A minibinder against a PorT family protein

The target was a PorT family protein from Xanthomarina gelatinilytica, possibly a single domain of it. All structures and effects described here were computed, not measured, and were judged at the predicted binding interface.

Target sequence: MKKQFILFVFIFTCSLSQAQDLSYGVVFGGNYLHPQVKNSSGSISSQNPDRPNIHLGGFISYQFSEKLGVKLNTQYNRIYQNYLYTYSSYTTSNNINALEIIPQVKLNFHPKFYFLSGPRFSFVISVDRDGEDIKDFYKSYLIGAQLGFGFNPSKYFAIEFIGDYGFSDISEAEPIEIKTFGGYLNFAINLESIINK

Starting design: GDEFEKLKEEFMKLLEEFKKNPENLKLLKKMFKTLIKMLEVADEQEENGNGDDDEELYFEMFMLFPMYFFSLMSHIAAVASKAAQ

In silico complex, binder last:
Amino acid sequence: MKKQFILFVFIFTCSLSQAQDLSYGVVFGGNYLHPQVKNSSGSISSQNPDRPNIHLGGFISYQFSEKLGVKLNTQYNRIYQNYLYTYSSYTTSNNINALEIIPQVKLNFHPKFYFLSGPRFSFVISVDRDGEDIKDFYKSYLIGAQLGFGFNPSKYFAIEFIGDYGFSDISEAEPIEIKTFGGYLNFAINLESIINK
Amino acid sequence: GDEFEKLKEEFMKLLEEFKKNPENLKLLKKMFKTLIKMLEVADEQEENGNGDDDEELYFEMFMLFPMYFFSLMSHIAAVASKAAQ
């Protein structure tokens, strides 16, 4: 068992060292996922958030050619949502902690610029409403789609602007339906370029 | 310089026309082609060593691409809305 694991790690490590078109690093930034409330009969409405959502994670990317590649982001997202319950004049701050897995097609149309597109898979880890655990009112698995573009000011850094639309209703509470739309601003540090300078 | 600014002005004119008719794919394609021409101008200035401003041109391009991106999203929404009729 340990010998087979060591062999697997060795083969995987050697494969990475042979992948000259492979990049990896850190991604972080801010995002906004605006909740659109439906079927509430006006009993609940979304409010402007006090702050942007914050995400942090890692990426791996691979280029099949100068123009075409793929990118995979795995990131933590702290999501802030505010709601007004109209009939009781009650407002809440709902804080969502999610893990996001975002596979993307990367299209490089210039040495410094590229398009990104792909699905977003979100896994809700916890939800807090004013100190109370309310995860049960949220779906555990959320799906969206992203379309954006990126800029490489150097081989070490990237800046990305990405539009996002959530297909999934995030609410477990019938009949209320809440879908999201918004955007991500990403800053990426290419650790592969720094290490293999 | 002067060529880059002329192309930028053309892009902005196309953007205003597109806003009036987001279903017009020809305008959207011309907007993208104009941005690509601007990148070619920036590349030529970097290659010729016309100075310290060529990195600024690439950053200006980064500020312009969101306008095209939102136009693309508007086009997709307009076409999808029409198809649902």

The 85-residue binder lay with two helices against a largely aromatic surface of the target's strands. From helix 2, its F32, I36 and L39 covered the target's F109, H110, F113 and F115, while D43 formed a hydrogen bond with H110. From helix 3, Y58, F59, M61, F62, F65, P66, F69 and F70 spanned a stretch running from the target's K112 and F151 across F149 to L147 and F161. Every substitution below was made in the binder and compared with the working design, the best one up to that point.

1. F65Y was predicted to weaken binding. In helix 3, F65 had rested among the target's F109, F113 and F149. The variant could not be placed with confidence, so its contacts are unknown, but a hydroxyl may be costly to bury among nonpolar rings. The starting design was retained.

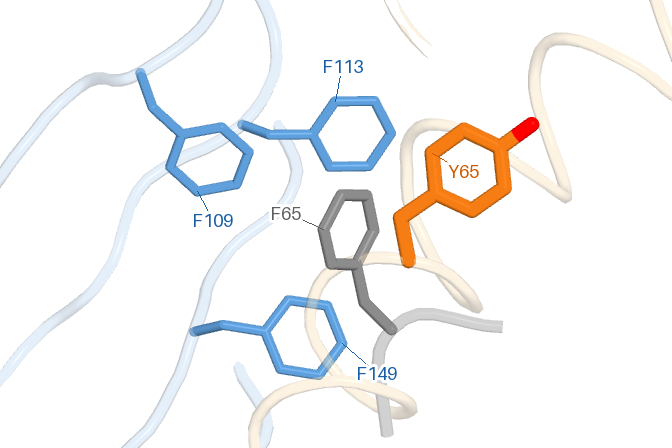
F65Y on the earlier pose near target F109, F113 and F149, with the old side chain gray, the new one orange and target residues blue. Throughout, dashed lines are the polar contacts of just the one model drawn; the text goes by what most predictions agree on, which may be fewer bonds.

2. L39Y, in helix 2, was computed to be unfavorable and was dropped. The leucine had fitted against the target's F109, H110 and F113. No reliable pose emerged with tyrosine, whose larger, rigid ring may have crowded this spot.

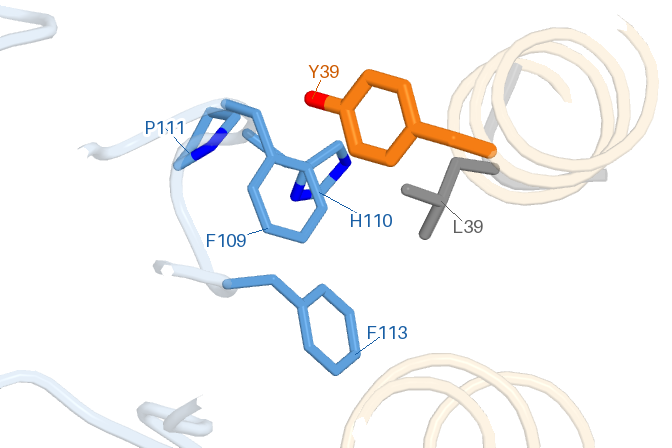
L39Y overlaid on the earlier pose, with target F109, H110, P111 and F113.

3. F65L/A77R was predicted to improve binding and became the working design. L65 kept the phenylalanine's contacts with target F113 and F149 but no longer reached F109. Farther along helix 3, neither alanine nor arginine at 77 touched the target steadily. Leucine may have settled more easily between the rings, but neither substitution was tried alone, so the gain belongs to the pair.

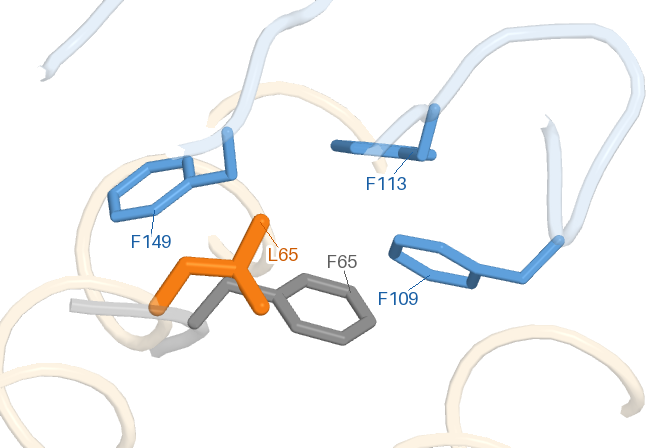
F65L beside target F109, F113 and F149.

4. F62K was predicted to impair binding severely and was rejected. F62, in helix 3, had lain against the target's F151 and I159. The lysine variant had no dependable pose; a likely reason is the cost of bringing a charge into a hydrophobic patch.

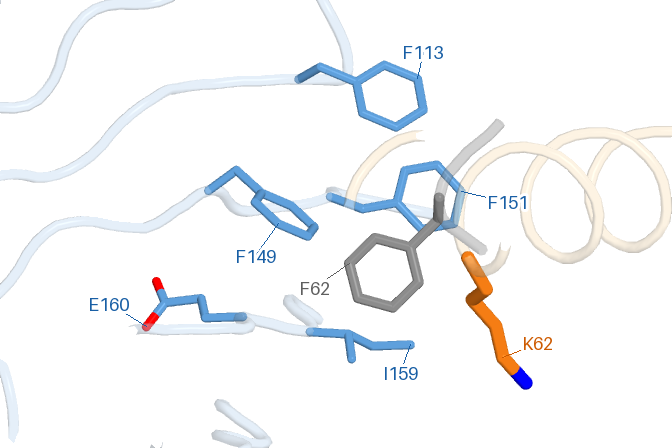
F62K overlaid on the earlier pose, with target F113, F149, F151, I159 and E160.

5. With F62L, binding was predicted to diminish, and F62 stayed. Leucine still met the target's F151 but lost I159. Together with the lysine result, this suggested that the position needed the reach of a ring as well as hydrophobicity.

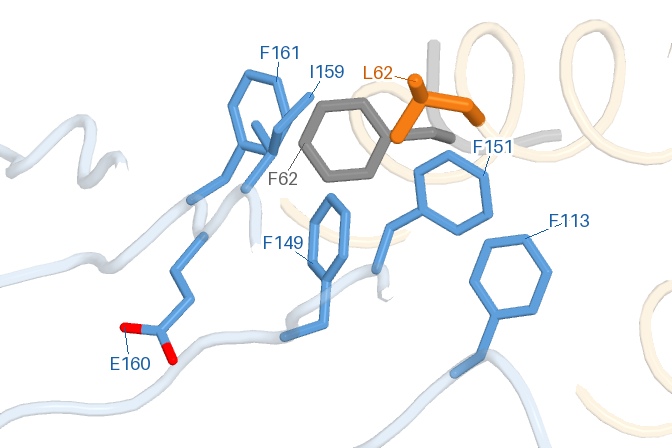
F62L among target F113, F149, F151, I159, E160 and F161.

6. Y58F was computed to be unfavorable and was not kept. At this helix 3 position, both rings touched the target's H110, K112, F113 and F151, so the contacts did not explain the loss. The hydroxyl may have suited the partly polar surroundings, although no hydrogen bond was identified.

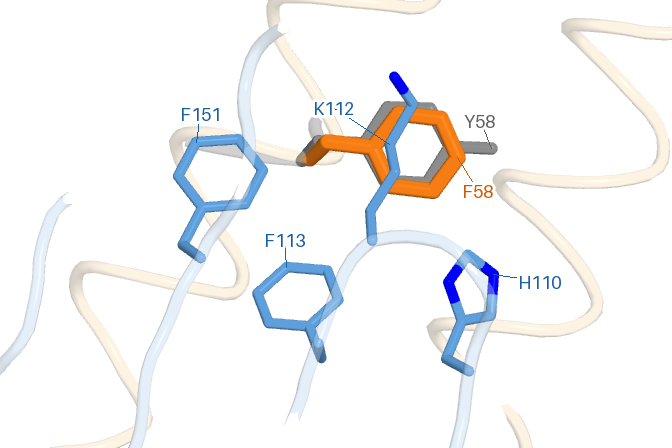
Y58F beside target H110, K112, F113 and F151.

7. Y58G was predicted to weaken binding greatly, leaving Y58 in place. Glycine removed the side chain that had bridged the target's H110, K112, F113 and F151, and the complex could no longer be modelled with confidence. Lost packing and a more flexible helix could both have contributed.

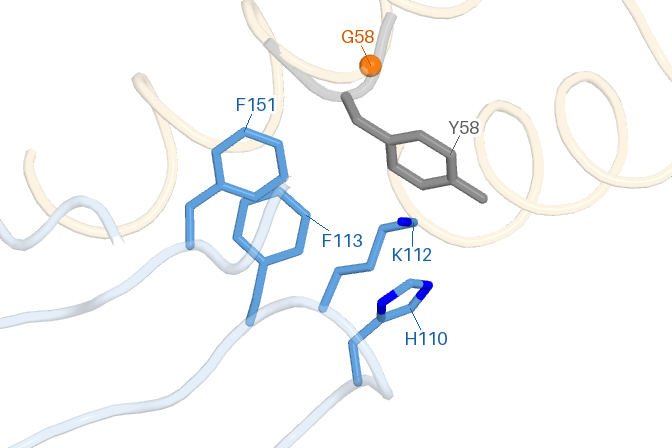
Y58G overlaid on the earlier pose, with target H110, K112, F113 and F151.

8. M73W left predicted binding about the same and was not adopted. In helix 3, methionine had touched the target's L147, whereas tryptophan reached Y165 instead. The larger side chain apparently traded one hydrophobic contact for another of similar value.

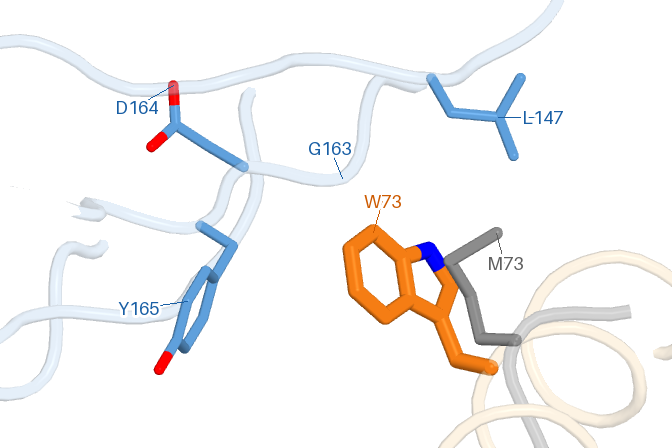
M73W near target L147, G163, D164 and Y165.

9. P66V was predicted to strengthen binding and joined the working design. Proline had contacted the target's F161; valine lay against F149, and the neighboring L65 gained a contact with target F109. Proline lacks the backbone NH that a helical hydrogen bond requires, so replacing it may have steadied helix 3 while keeping the position small and nonpolar.

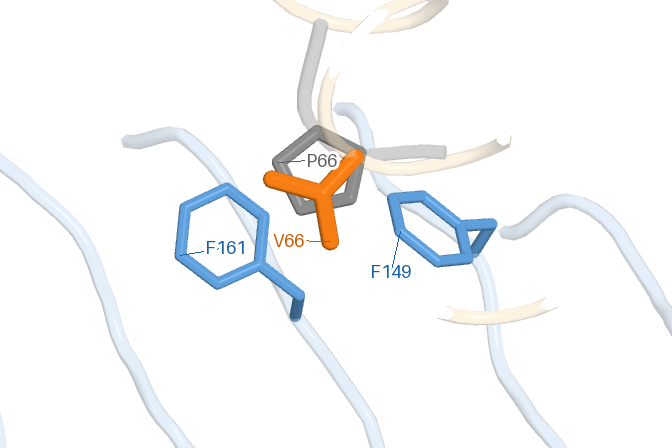
P66V with target F149 and F161.

10. L65A/F69H was predicted to diminish binding and was discarded. L65 had touched the target's F109, F113 and F149, but alanine kept only F149. One turn along, F69 had covered L147, G148 and F149; histidine instead formed a hydrogen bond to the L147 backbone and met F149 and F161. Elsewhere, the binder's E55 gained a salt bridge with K112 and M73 reached G163 and G182, while F32, I36 and L39 all lost target F109. The new contacts seemingly did not repay the lost packing, though neither substitution could be blamed alone.

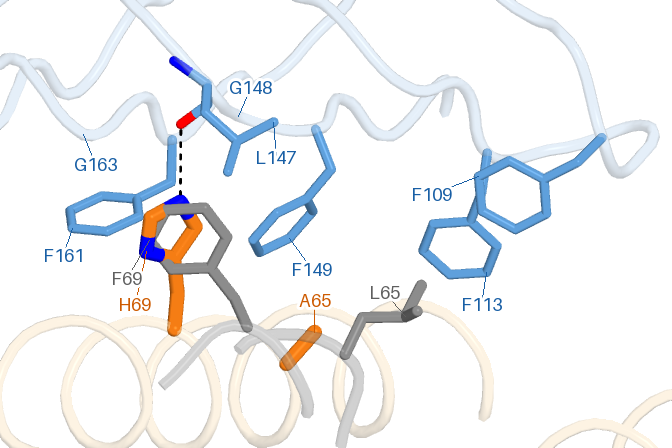
L65A/F69H with target F109, F113, L147, G148, F149, F161 and G163.

11. F32Y/D43L was computed to be strongly unfavorable and was set aside. In helix 2, F32 had rested on the target's F109 and F115, and D43 had made the hydrogen bond to H110. The variant's placement was uncertain. Leucine cannot make that side-chain bond, and tyrosine added a hydroxyl near nonpolar rings; either could have been responsible.

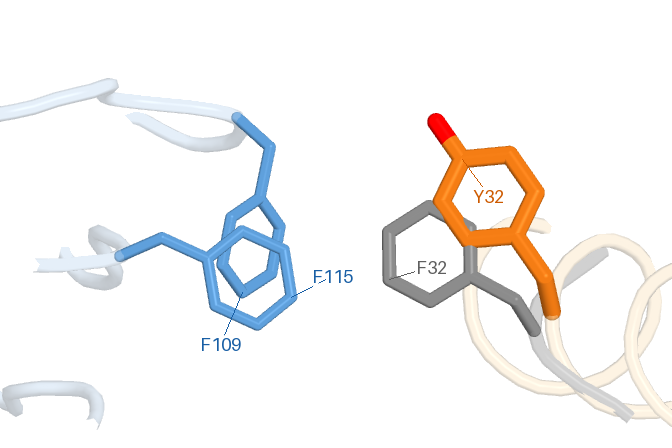
F32Y overlaid on the earlier pose, with target F109 and F115.

12. E55M made little difference to predicted binding, so E55 remained. The glutamate, early in helix 3, had no steady partner, while methionine touched the target's P153. This contact was probably too peripheral to add much.

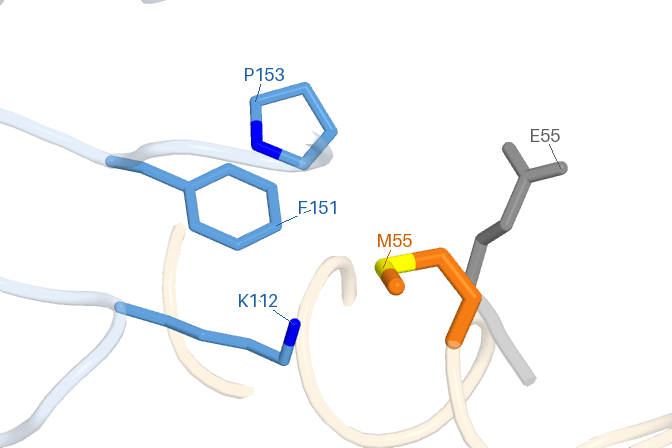
E55M near target K112, F151 and P153.

13. D43N/Y58P was predicted to impair binding sharply and was not carried forward. D43 and Y58 had both engaged the target's H110, with Y58 also covering K112, F113 and F151. No trustworthy pose was found for the variant. Asparagine removed a charge, while proline removed the ring and may have distorted helix 3. Since losing that ring had already been costly on its own, this design revealed little about D43.

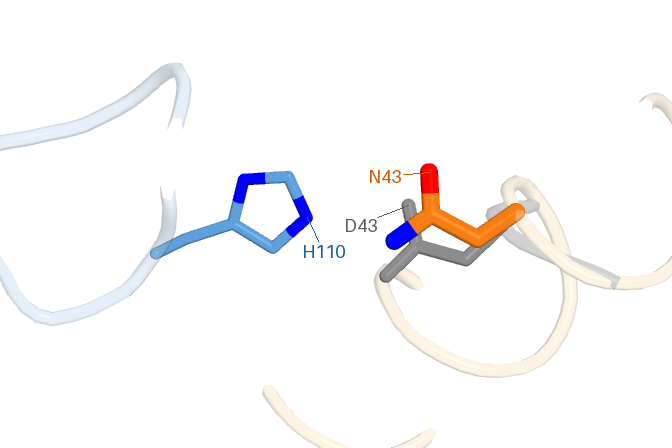
D43N overlaid on the earlier pose, with target H110.

14. F69T was predicted to boost binding substantially and entered the working design. Phenylalanine had covered the target's L147, G148 and F149, whereas threonine touched only F161. Other binder contacts shifted: F32 gained F149, and F62 exchanged F149 for E160 and F161, while V66 lost F149 and M73 lost L147. The bulky ring may have prevented the helices from settling into a better fit, one that a compact side chain allowed.

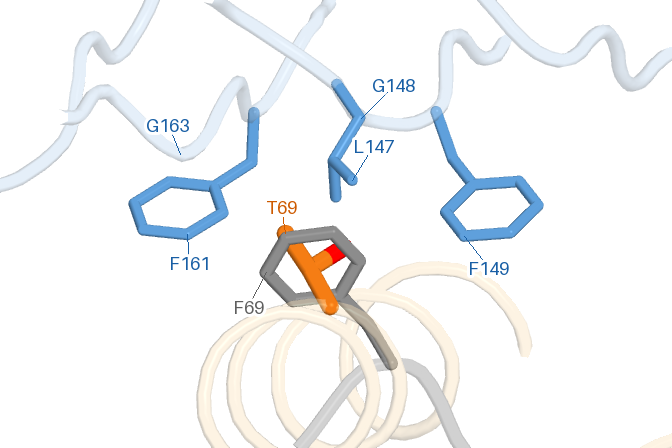
F69T with target L147, G148, F149, F161 and G163.

15. With L72M, predicted binding was essentially unchanged, and L72 was retained. Both side chains, in helix 3, lay against the target's L147 and F149, and methionine also reached F115. The site seemed to accept either aliphatic shape without rewarding the extra reach.

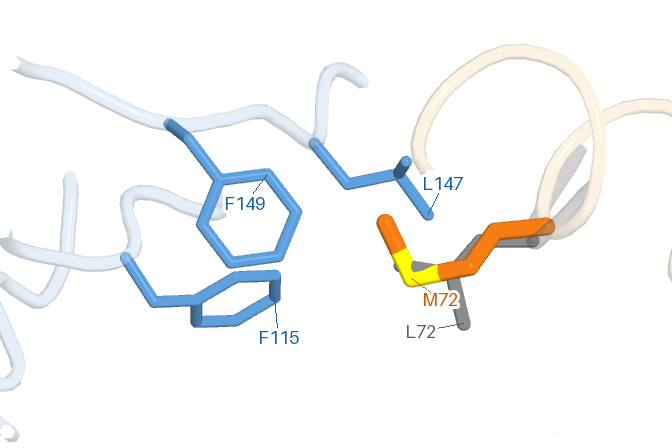
L72M beside target F115, L147 and F149.

16. D52E/S81E was computed to be roughly neutral and was not taken up. The two positions lay toward opposite ends of helix 3, and neither touched the target steadily before or after, consistent with the lack of effect.

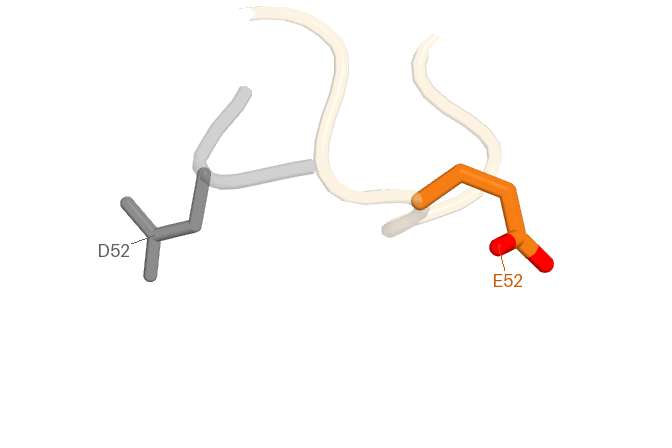
D52E with the old binder overlaid on the new pose, and no target residue close enough to be drawn.

The best design overall carried F65L/P66V/F69T/A77R. It was predicted to bind far more strongly than the start, with a confidently modelled interface. In that model, the binder's V66, T69 and F70 gathered around target F161, Y68 touched F149, and R77 reached F181.

Final design: GDEFEKLKEEFMKLLEEFKKNPENLKLLKKMFKTLIKMLEVADEQEENGNGDDDEELYFEMFMLLVMYTFSLMSHIRAVASKAAQ

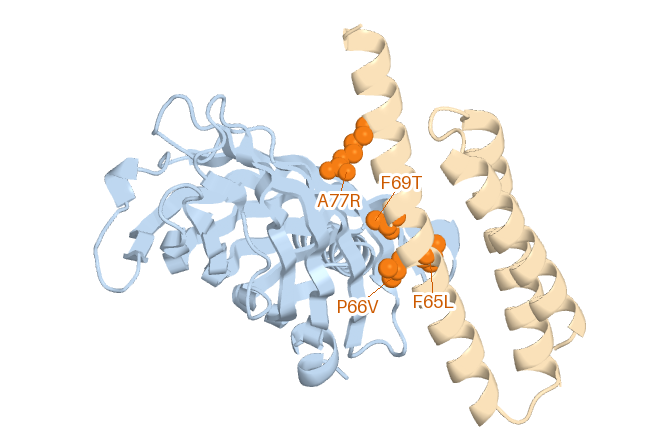
The whole final complex, with the target pale blue, the binder pale orange and side chains that differ from the start as orange spheres.

For this target, the predictions favor a hydrophobic binder face fitted closely to F109, F113, F149, F151 and F161. On the binder, they favor tyrosine at 58, beside the target's H110 and K112, and phenylalanine at 62, reaching F151 and I159. Leucine suits 39 and appears to suit 65, although there it was introduced only alongside A77R. Compact side chains are preferred near target F161, with valine at 66 and especially threonine at 69. F32 and the hydrogen-bonding D43 seem worth keeping, though neither was changed alone. Positions 52, 55, 72, 73 and 81 tolerated the substitutions tried without gain. The predictions argue against tyrosine at 39 or 65, a charge or a smaller side chain at 62, loss of the ring or hydroxyl at 58, proline at 66 and a return to phenylalanine at 69.